The target was translation initiation factor 4E from Monocercomonoides exilis.

Target sequence: MTKLETPWSFWIDRRTPFSSRDAKVNESYVTSLKLLGTFSTIEEFWAYQSSLVTVDQFPKDVDFHCFRTPIKPCWEELPEGGSWNLRFRETSFRVGLWEDLLLAAIGEQFHESEVVGVCLSIRPKDDCLSVWFRHATPDVKHKLENSFRQVLNLDHTVALEYKSHHQLLHTVKAAQSKRGADSKAKSEAKKTSV

Starting binder: MESEFYKELNKKLSFSREEALELLRKAREENPDSDDIEDLFETMFKYFIERFKERGVKINSYELLWLYKKAKLIFLVLEKEE

In silico complex, binder last:
Amino acid sequence: MTKLETPWSFWIDRRTPFSSRDAKVNESYVTSLKLLGTFSTIEEFWAYQSSLVTVDQFPKDVDFHCFRTPIKPCWEELPEGGSWNLRFRETSFRVGLWEDLLLAAIGEQFHESEVVGVCLSIRPKDDCLSVWFRHATPDVKHKLENSFRQVLNLDHTVALEYKSHHQLLHTVKAAQSKRGADSKAKSEAKKTSV
Amino acid sequence: MESEFYKELNKKLSFSREEALELLRKAREENPDSDDIEDLFETMFKYFIERFKERGVKINSYELLWLYKKAKLIFLVLEKEE
């Protein structure tokens, strides 16, 4: 069996809006992050890939992740990290682009140990592909933008979005503080993806 | 259209249909009584790796993942035809 550099885990996160009965409450999505499995060899990876429903059959409002074991795919686990993101509307590209990104990650084609995982976000109007890294230094950020374009066969005209986990966590905490001031309840900062 | 990265990858790990047929026949000879399609493919894939080694091609983990995909596609076509 051919070992990968590290073990990797598949995760799925299904975002479910509250029911219409709860429409009076400020809407928030209920998410449930679920570990699907872990693999450490090429053979195990392809066994998972052949047994899982293809990503073109996933419902909307799903996040699908492949992360180095045991890293959880959430901002709180990676507060100094960031991601490069490709948003696209043509969903016929989803299956191919996702596979290219997966193989690059688990095959270490980014040539960067700061890479911790990759994500596919499926939303009603578009999809988003992401590569996540633990420490968003300027050198790592620049190198990974270039590698992300190369792996996905993107030229310079395609817009990519960088997301800072520190900034995202700050935004979530600010929103939680506004809710807390209204209800006098405090809650932990939570990952949001919308 | 086709990036230089994928052009170089395809060039490094190219094989003909005839080469794939040869490796499939070799895999069947090793497991003549087996009905296990997955074992047959895994045997054929080992021979793909050996063939590239004989050519002096060094294959990293990414290239093995990519080769596995390409080999499985041709295997499914050839197995149905035979």

Nothing was measured at the bench; all structures and effects on binding were computed predictions.

The first design changed binder phenylalanine 5 to tyrosine and leucine 64 to phenylalanine. Phe5 had rested against target Gln109 and Gln150, and Leu64 against target Thr2 and Ile42. It ranked far lower than the starting baseline. No reliable pose emerged, leaving unclear whether the added hydroxyl or the bulkier ring was responsible.

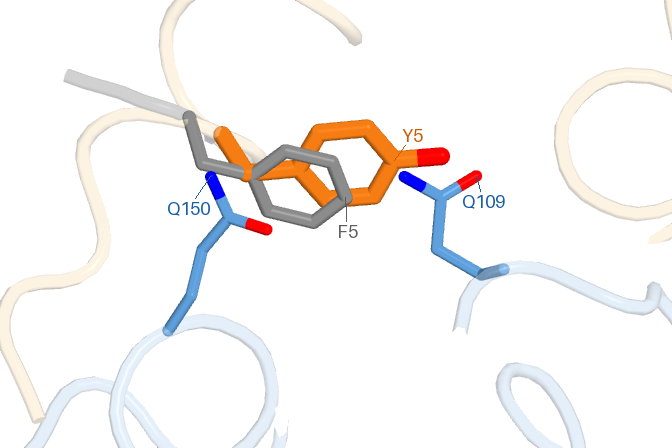
Phenylalanine 5 to tyrosine is overlaid on the earlier pose, old side chain gray, new orange, and target Gln109 and Gln150 blue. In every panel, a dashed line is a polar contact in that particular model; a bond that most other predictions lack is treated as absent in the text.

Binder tyrosines 6 and 62 were both mutated to threonine. Tyr6 had hydrogen-bonded to the backbone of target Val151, while Tyr62 covered target Leu103, Ala104, Gly107 and Gln109. The calculation strongly disfavored the pair and could not place the binder with confidence. Threonine was probably too short for one or both roles.

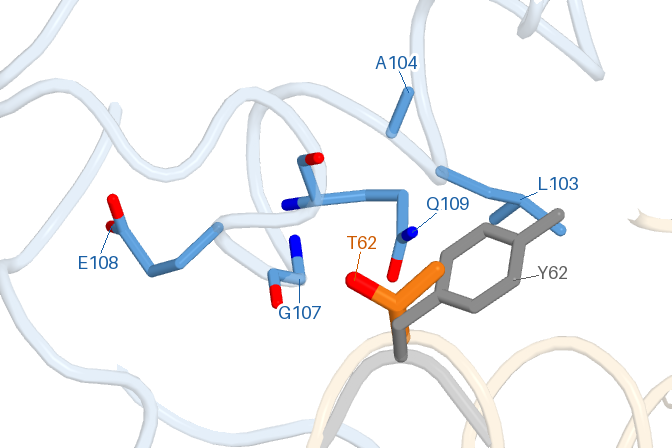
Tyrosine 62 to threonine is overlaid on the earlier pose near target Leu103, Ala104, Gly107 and Gln109.

Next came binder glutamate 38 to phenylalanine and serine 61 to valine. Glu38 had no stable target partner, and Ser61 only grazed target Lys3, Ile42 and Gly107. This design ranked higher and became the baseline. Val61 packed against target Ile42, Phe38 stayed off the interface, and binder Tyr6 gained contact with target Asn153. Nonpolar packing by valine plausibly helped, though neither mutation was tried alone.

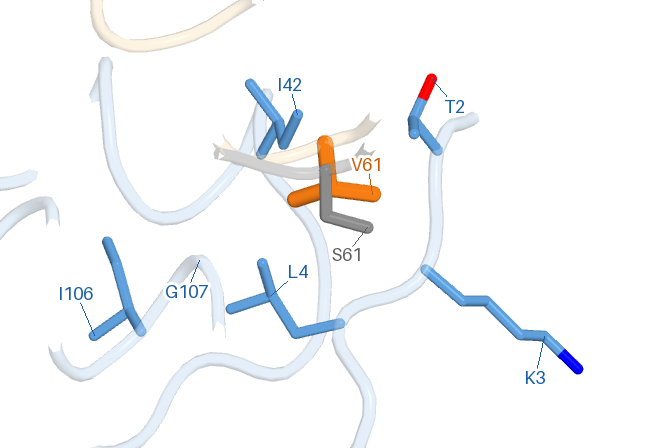
Serine 61 to valine is shown with target Lys3, Ile42 and Gly107.

Binder leucine 65 to tyrosine was paired with lysine 69 to arginine. Leu65 had nestled among target Ile42, Phe45, Leu103 and Ile106; Lys69 had touched target Glu99 and Leu103 and formed a salt bridge with Asp100. The result was a much poorer predicted binder, without a dependable pose. Since arginine kept the charge, crowding of the hydrophobic patch by tyrosine seemed the likelier cause.

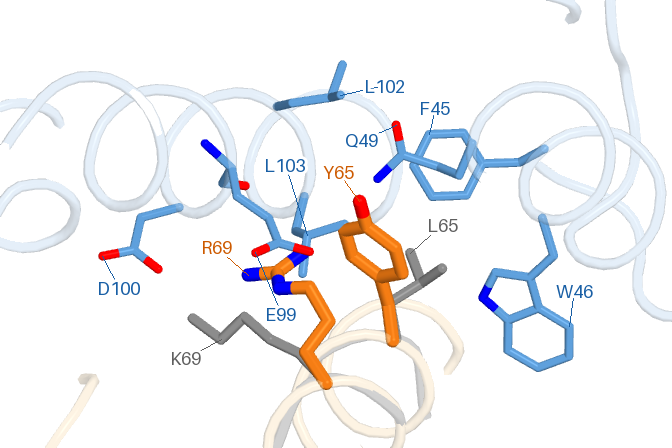
Leucine 65 to tyrosine and lysine 69 to arginine are overlaid on the earlier pose near target Phe45, Trp46, Asp100 and Leu103.

Another design took binder tyrosine 62 to arginine and lysine 69 to threonine, replacing the ring over target Gly107 and the partner of target Asp100. It underperformed badly in silico, and its placement was uncertain. Losing either the flat packing surface or the charge pairing could have explained this.

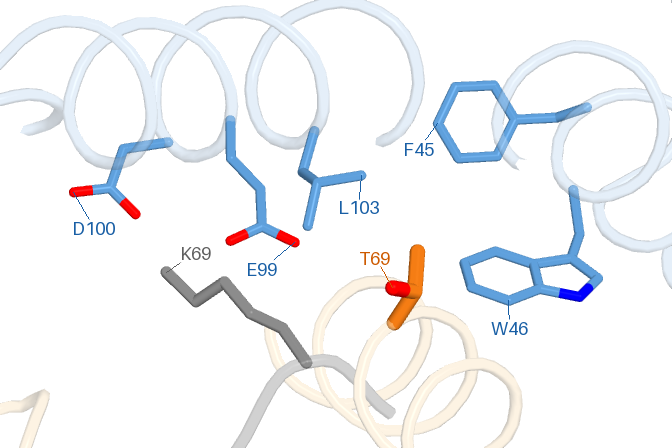
Lysine 69 to threonine appears with target Trp46, Glu99, Asp100 and Leu103.

Binder phenylalanine 5 to tyrosine, beside target Gln109 and Gln150, was then combined with leucine 65 to glutamate, in the patch around target Phe45 and Ile106. The design ranked far below the baseline and yielded no trustworthy complex. Burying a carboxylate among nonpolar groups was probably costly, although Tyr5 may have contributed.

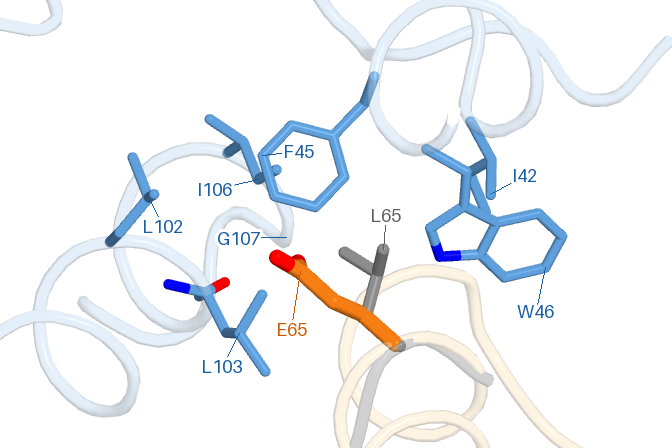
Leucine 65 to glutamate is overlaid on the earlier pose among target Ile42, Phe45, Leu103 and Ile106.

Near the binder's amino terminus, glutamate 2 went to aspartate and phenylalanine 5 to valine. Glu2 had brushed target Asn153, and Phe5 had leaned on target Gln109 and Gln150. This was a poorer predicted binder. Neither new residue held a contact, and binder Ser3 and Tyr6 lost their hydrogen bonds to target Asn153 and Val151, respectively. The phenyl ring may have steadied this whole segment.

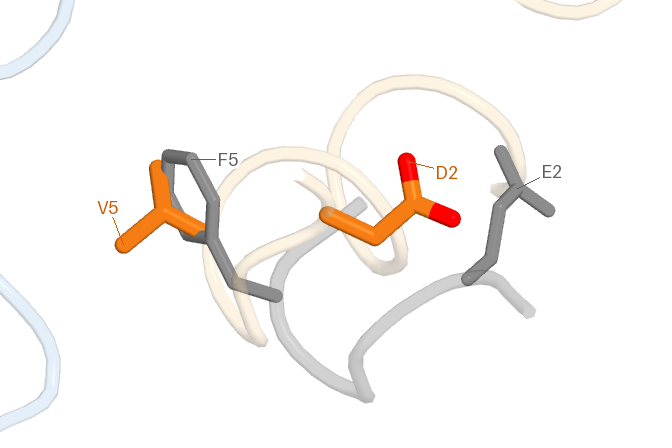
Glutamate 2 to aspartate and phenylalanine 5 to valine are shown with the old binder laid onto the new pose.

Binder glutamate 2 to asparagine, at the edge of target Asn153, accompanied tyrosine 62 to isoleucine, over target Leu103, Ala104, Gly107 and Gln109. The combination was heavily disfavored by the calculation, with no convincing pose. Given how little Glu2 touched, the likelier problem was a branched side chain replacing a broad ring.

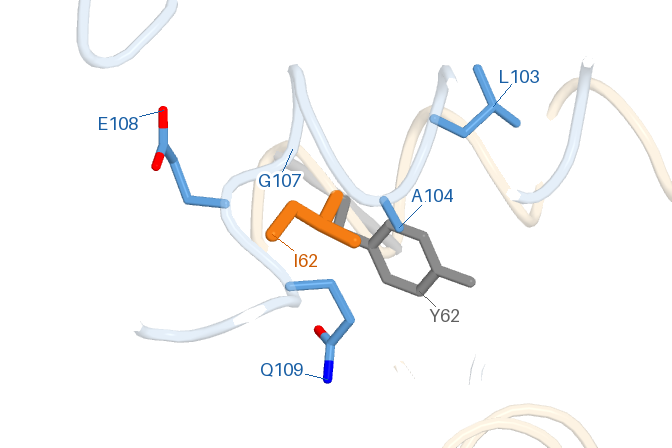
Tyrosine 62 to isoleucine is overlaid on the earlier pose beside target Leu103, Ala104, Gly107 and Gln109.

The following design changed binder leucine 64 to lysine and glutamate 79 to methionine. Leu64 had contacted target Ile42, while Glu79 had no lasting contact. It outperformed the baseline in silico, and both mutations were kept. Lys64 lay against target Thr2 and Ile42, and Met79 remained unengaged. Elsewhere, binder Lys72 gained a hydrogen bond to target Ser50, and binder Tyr6 left target Asn153. Lysine may have suited a partly exposed rim, but the contacts did not settle which mutation helped.

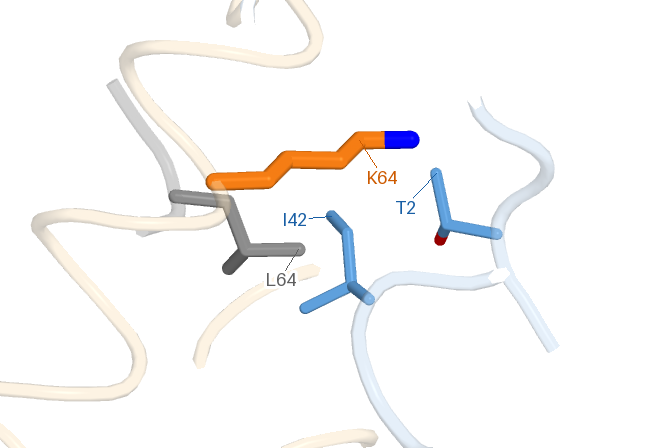
Leucine 64 to lysine is shown beside target Thr2 and Ile42.

Binder tyrosine 62 to histidine came with lysine 69 to leucine. Tyr62 still covered the surface around target Gly107, while Lys69 now lay along target Trp46 and formed a salt bridge with Glu99. The design ranked much lower and could not be placed reliably. A smaller, more polar ring and a missing positive charge were both plausible causes.

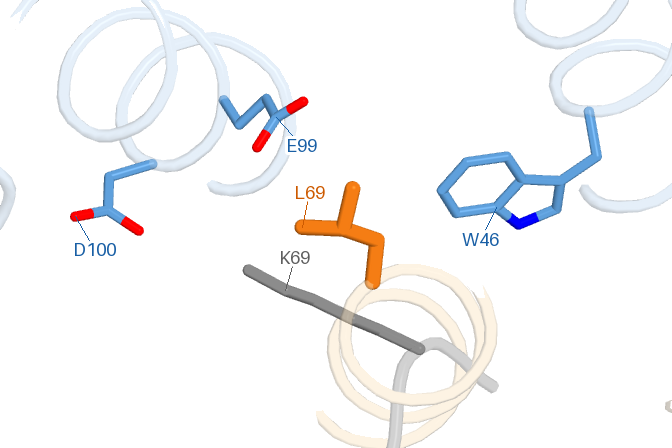
Lysine 69 to leucine appears with target Trp46, Glu99 and Asp100.

Binder lysine 64 to arginine and lysine 69 to isoleucine followed. The former lysine had touched target Thr2 and Ile42, the latter target Trp46 and Glu99. A far poorer predicted binder resulted, with no well-defined pose. As arginine was the conservative change, suspicion fell mainly on removing the salt bridge.

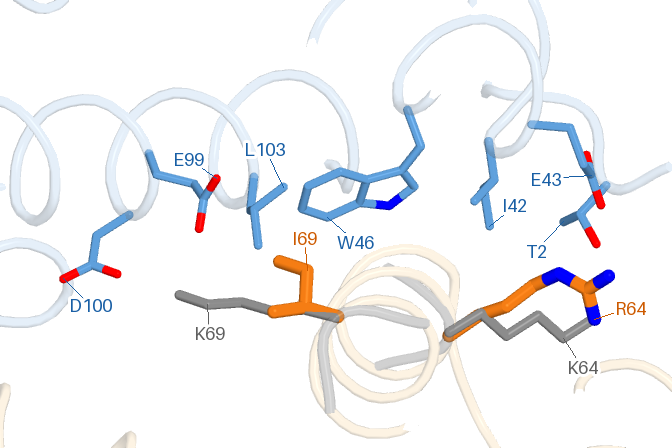
Lysine 64 to arginine and lysine 69 to isoleucine are overlaid on the earlier pose near target Thr2, Ile42, Trp46 and Glu99.

Binder lysine 69 to isoleucine was also tried with tyrosine 68 to methionine. Both old residues had packed against target Trp46, with Lys69 also pairing with target Glu99. The calculation disfavored this design by a wide margin. Met68 touched target Ile42 and Trp46, and Ile69 target Trp46 and Leu103, but the salt bridge was gone. So were binder Leu65's packing against target Trp46 and binder Lys72's bond to target Ser50. Nonpolar contact apparently could not replace the charge, the ring, or both.

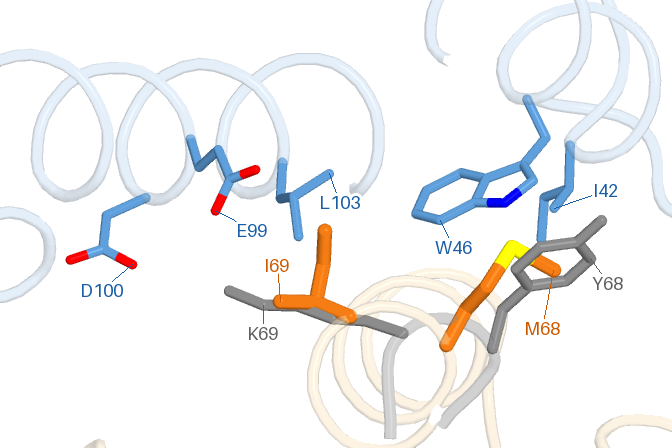
Tyrosine 68 to methionine and lysine 69 to isoleucine are shown with target Ile42, Trp46, Glu99 and Leu103.

Binder phenylalanine 5 to asparagine was joined by lysine 64 to histidine, altering the contacts with target Gln109 and Gln150 and with target Thr2 and Ile42, respectively. This design greatly underperformed in silico. Asn5 hydrogen-bonded to the backbone of target Gln150, and His64 retained only target Ile42. Binder Tyr6 shifted from target Val151 to Asp100, and binder Met1 lost its backbone bond to target Asn153. The new polar contacts seemingly did not compensate for the phenyl ring, though His64 could have shared the blame.

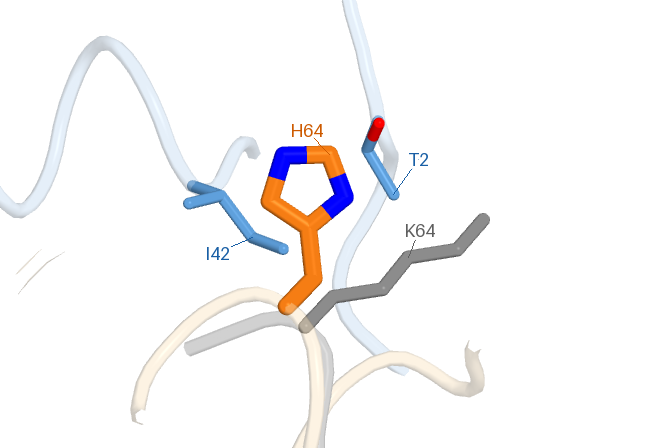
Lysine 64 to histidine appears beside target Thr2 and Ile42.

Farther along the binder's fourth helix, lysine 72 was mutated to methionine and leucine 76 to aspartate. Lys72 had hydrogen-bonded to target Ser50, and Leu76 had no persistent partner. The calculation favored this design, which became the baseline. Met72 settled against target Trp46, binder Leu65 traded packing against that residue for a backbone hydrogen bond to it, and Asp76 made no steady contact. Flexible, nonpolar methionine probably suited the indole ring, although its effect was not isolated.

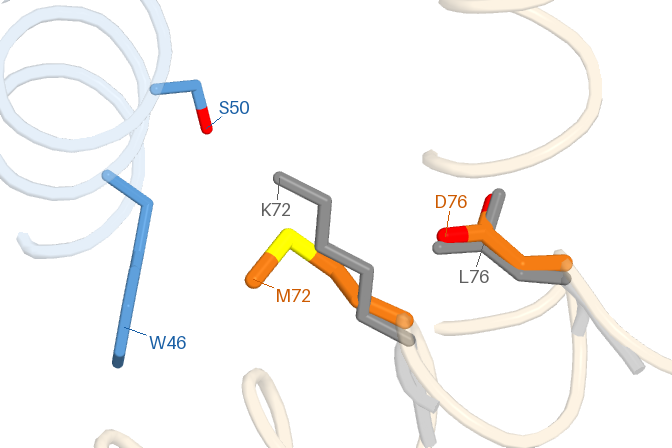
Lysine 72 to methionine and leucine 76 to aspartate are shown with target Trp46 and Ser50.

Binder tyrosine 62 to glutamate and tyrosine 68 to isoleucine replaced the rings lying over target Gly107 and Trp46, respectively. The design ranked far lower, and no credible pose was found. A charge probably fitted poorly beside target Leu103 and Ala104, and losing Tyr68 may have added to the cost.

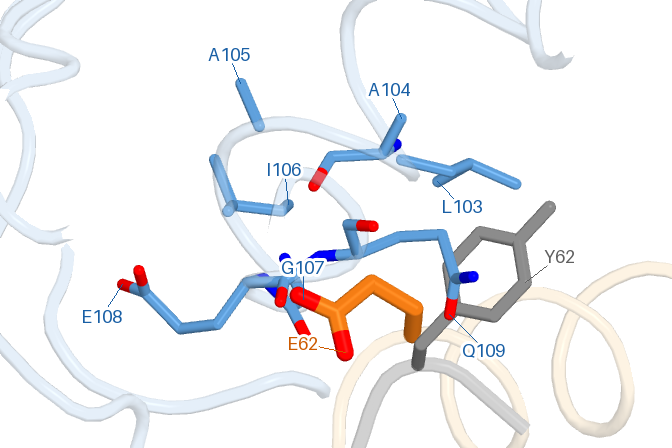
Tyrosine 62 to glutamate is overlaid on the earlier pose near target Leu103, Ala104, Gly107 and Gln109.

Binder isoleucine 49 to leucine was combined with lysine 64 to glycine. Ile49 had no regular target contact, and Lys64 by now only skimmed target Thr2 and Ile42. The design ranked about level with the baseline, which was retained. Leu49 grazed target Thr2, and Gly64 target Ile42. Binder Val61 gained packing against target Leu4 and Ile42, and binder Glu42 against target Glu43, while binder Phe45 lost target Ile42. The side chain at position 64 thus appeared dispensable here, perhaps because neighbors compensated.

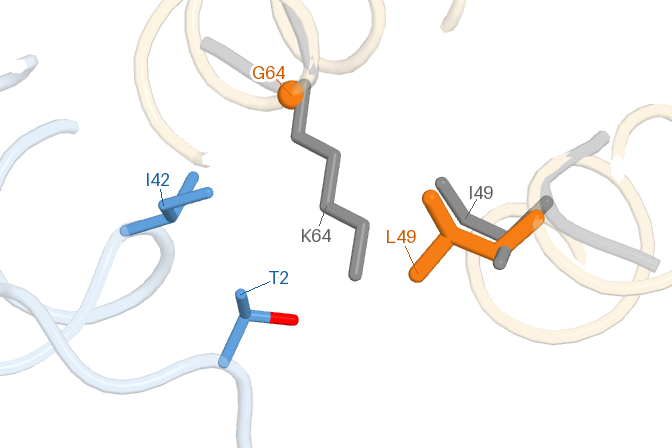
Isoleucine 49 to leucine and lysine 64 to glycine appear with target Thr2 and Ile42.

The best design carried Phe38, Val61, Lys64, Met72, Asp76 and Met79. It was a far better predicted binder than the start, with a confidently modelled interface.

Final binder: MESEFYKELNKKLSFSREEALELLRKAREENPDSDDIFDLFETMFKYFIERFKERGVKINVYEKLWLYKKAMLIFDVLMKEE

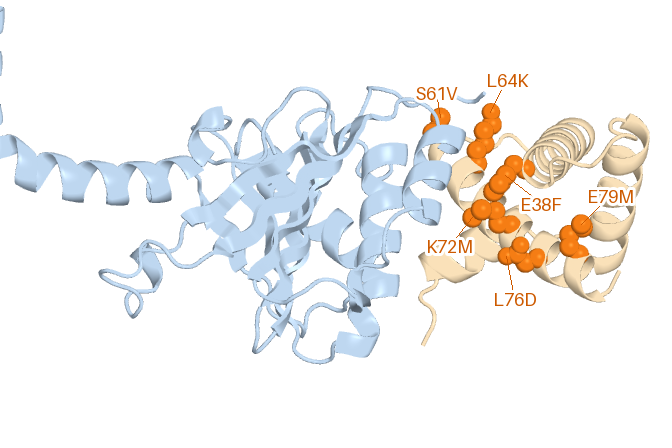
The whole final complex shows the target in pale blue, the binder in pale orange and the mutated side chains as orange spheres.

Overall, the predictions favored a fourth binder helix presenting Tyr62 flat against target Leu103, Ala104, Gly107 and Gln109, an aliphatic Leu65 among target Ile42, Phae45, Leu103 and Ile106, and a positive Lys69 beside target Glu99 or Asp100. They also favored aromatic and nonpolar cover for target Trp46 from binder Tyr68 and Met72, and a small hydrophobic residue at binder position 61. At the amino terminus, the preferred arrangement kept binder Phe5 against target Gln109 and Gln150, with hydrogen bonds from binder Tyr6 to target Val151 and from binder Met1 and Ser3 to target Asn153. Binder position 64 looked more permissive. The changes to avoid, each inferred from paired mutations, were replacing the binder's aromatic residues at 5, 6, 62 or 68, putting bulk or charge at 65, and removing the charge at 69.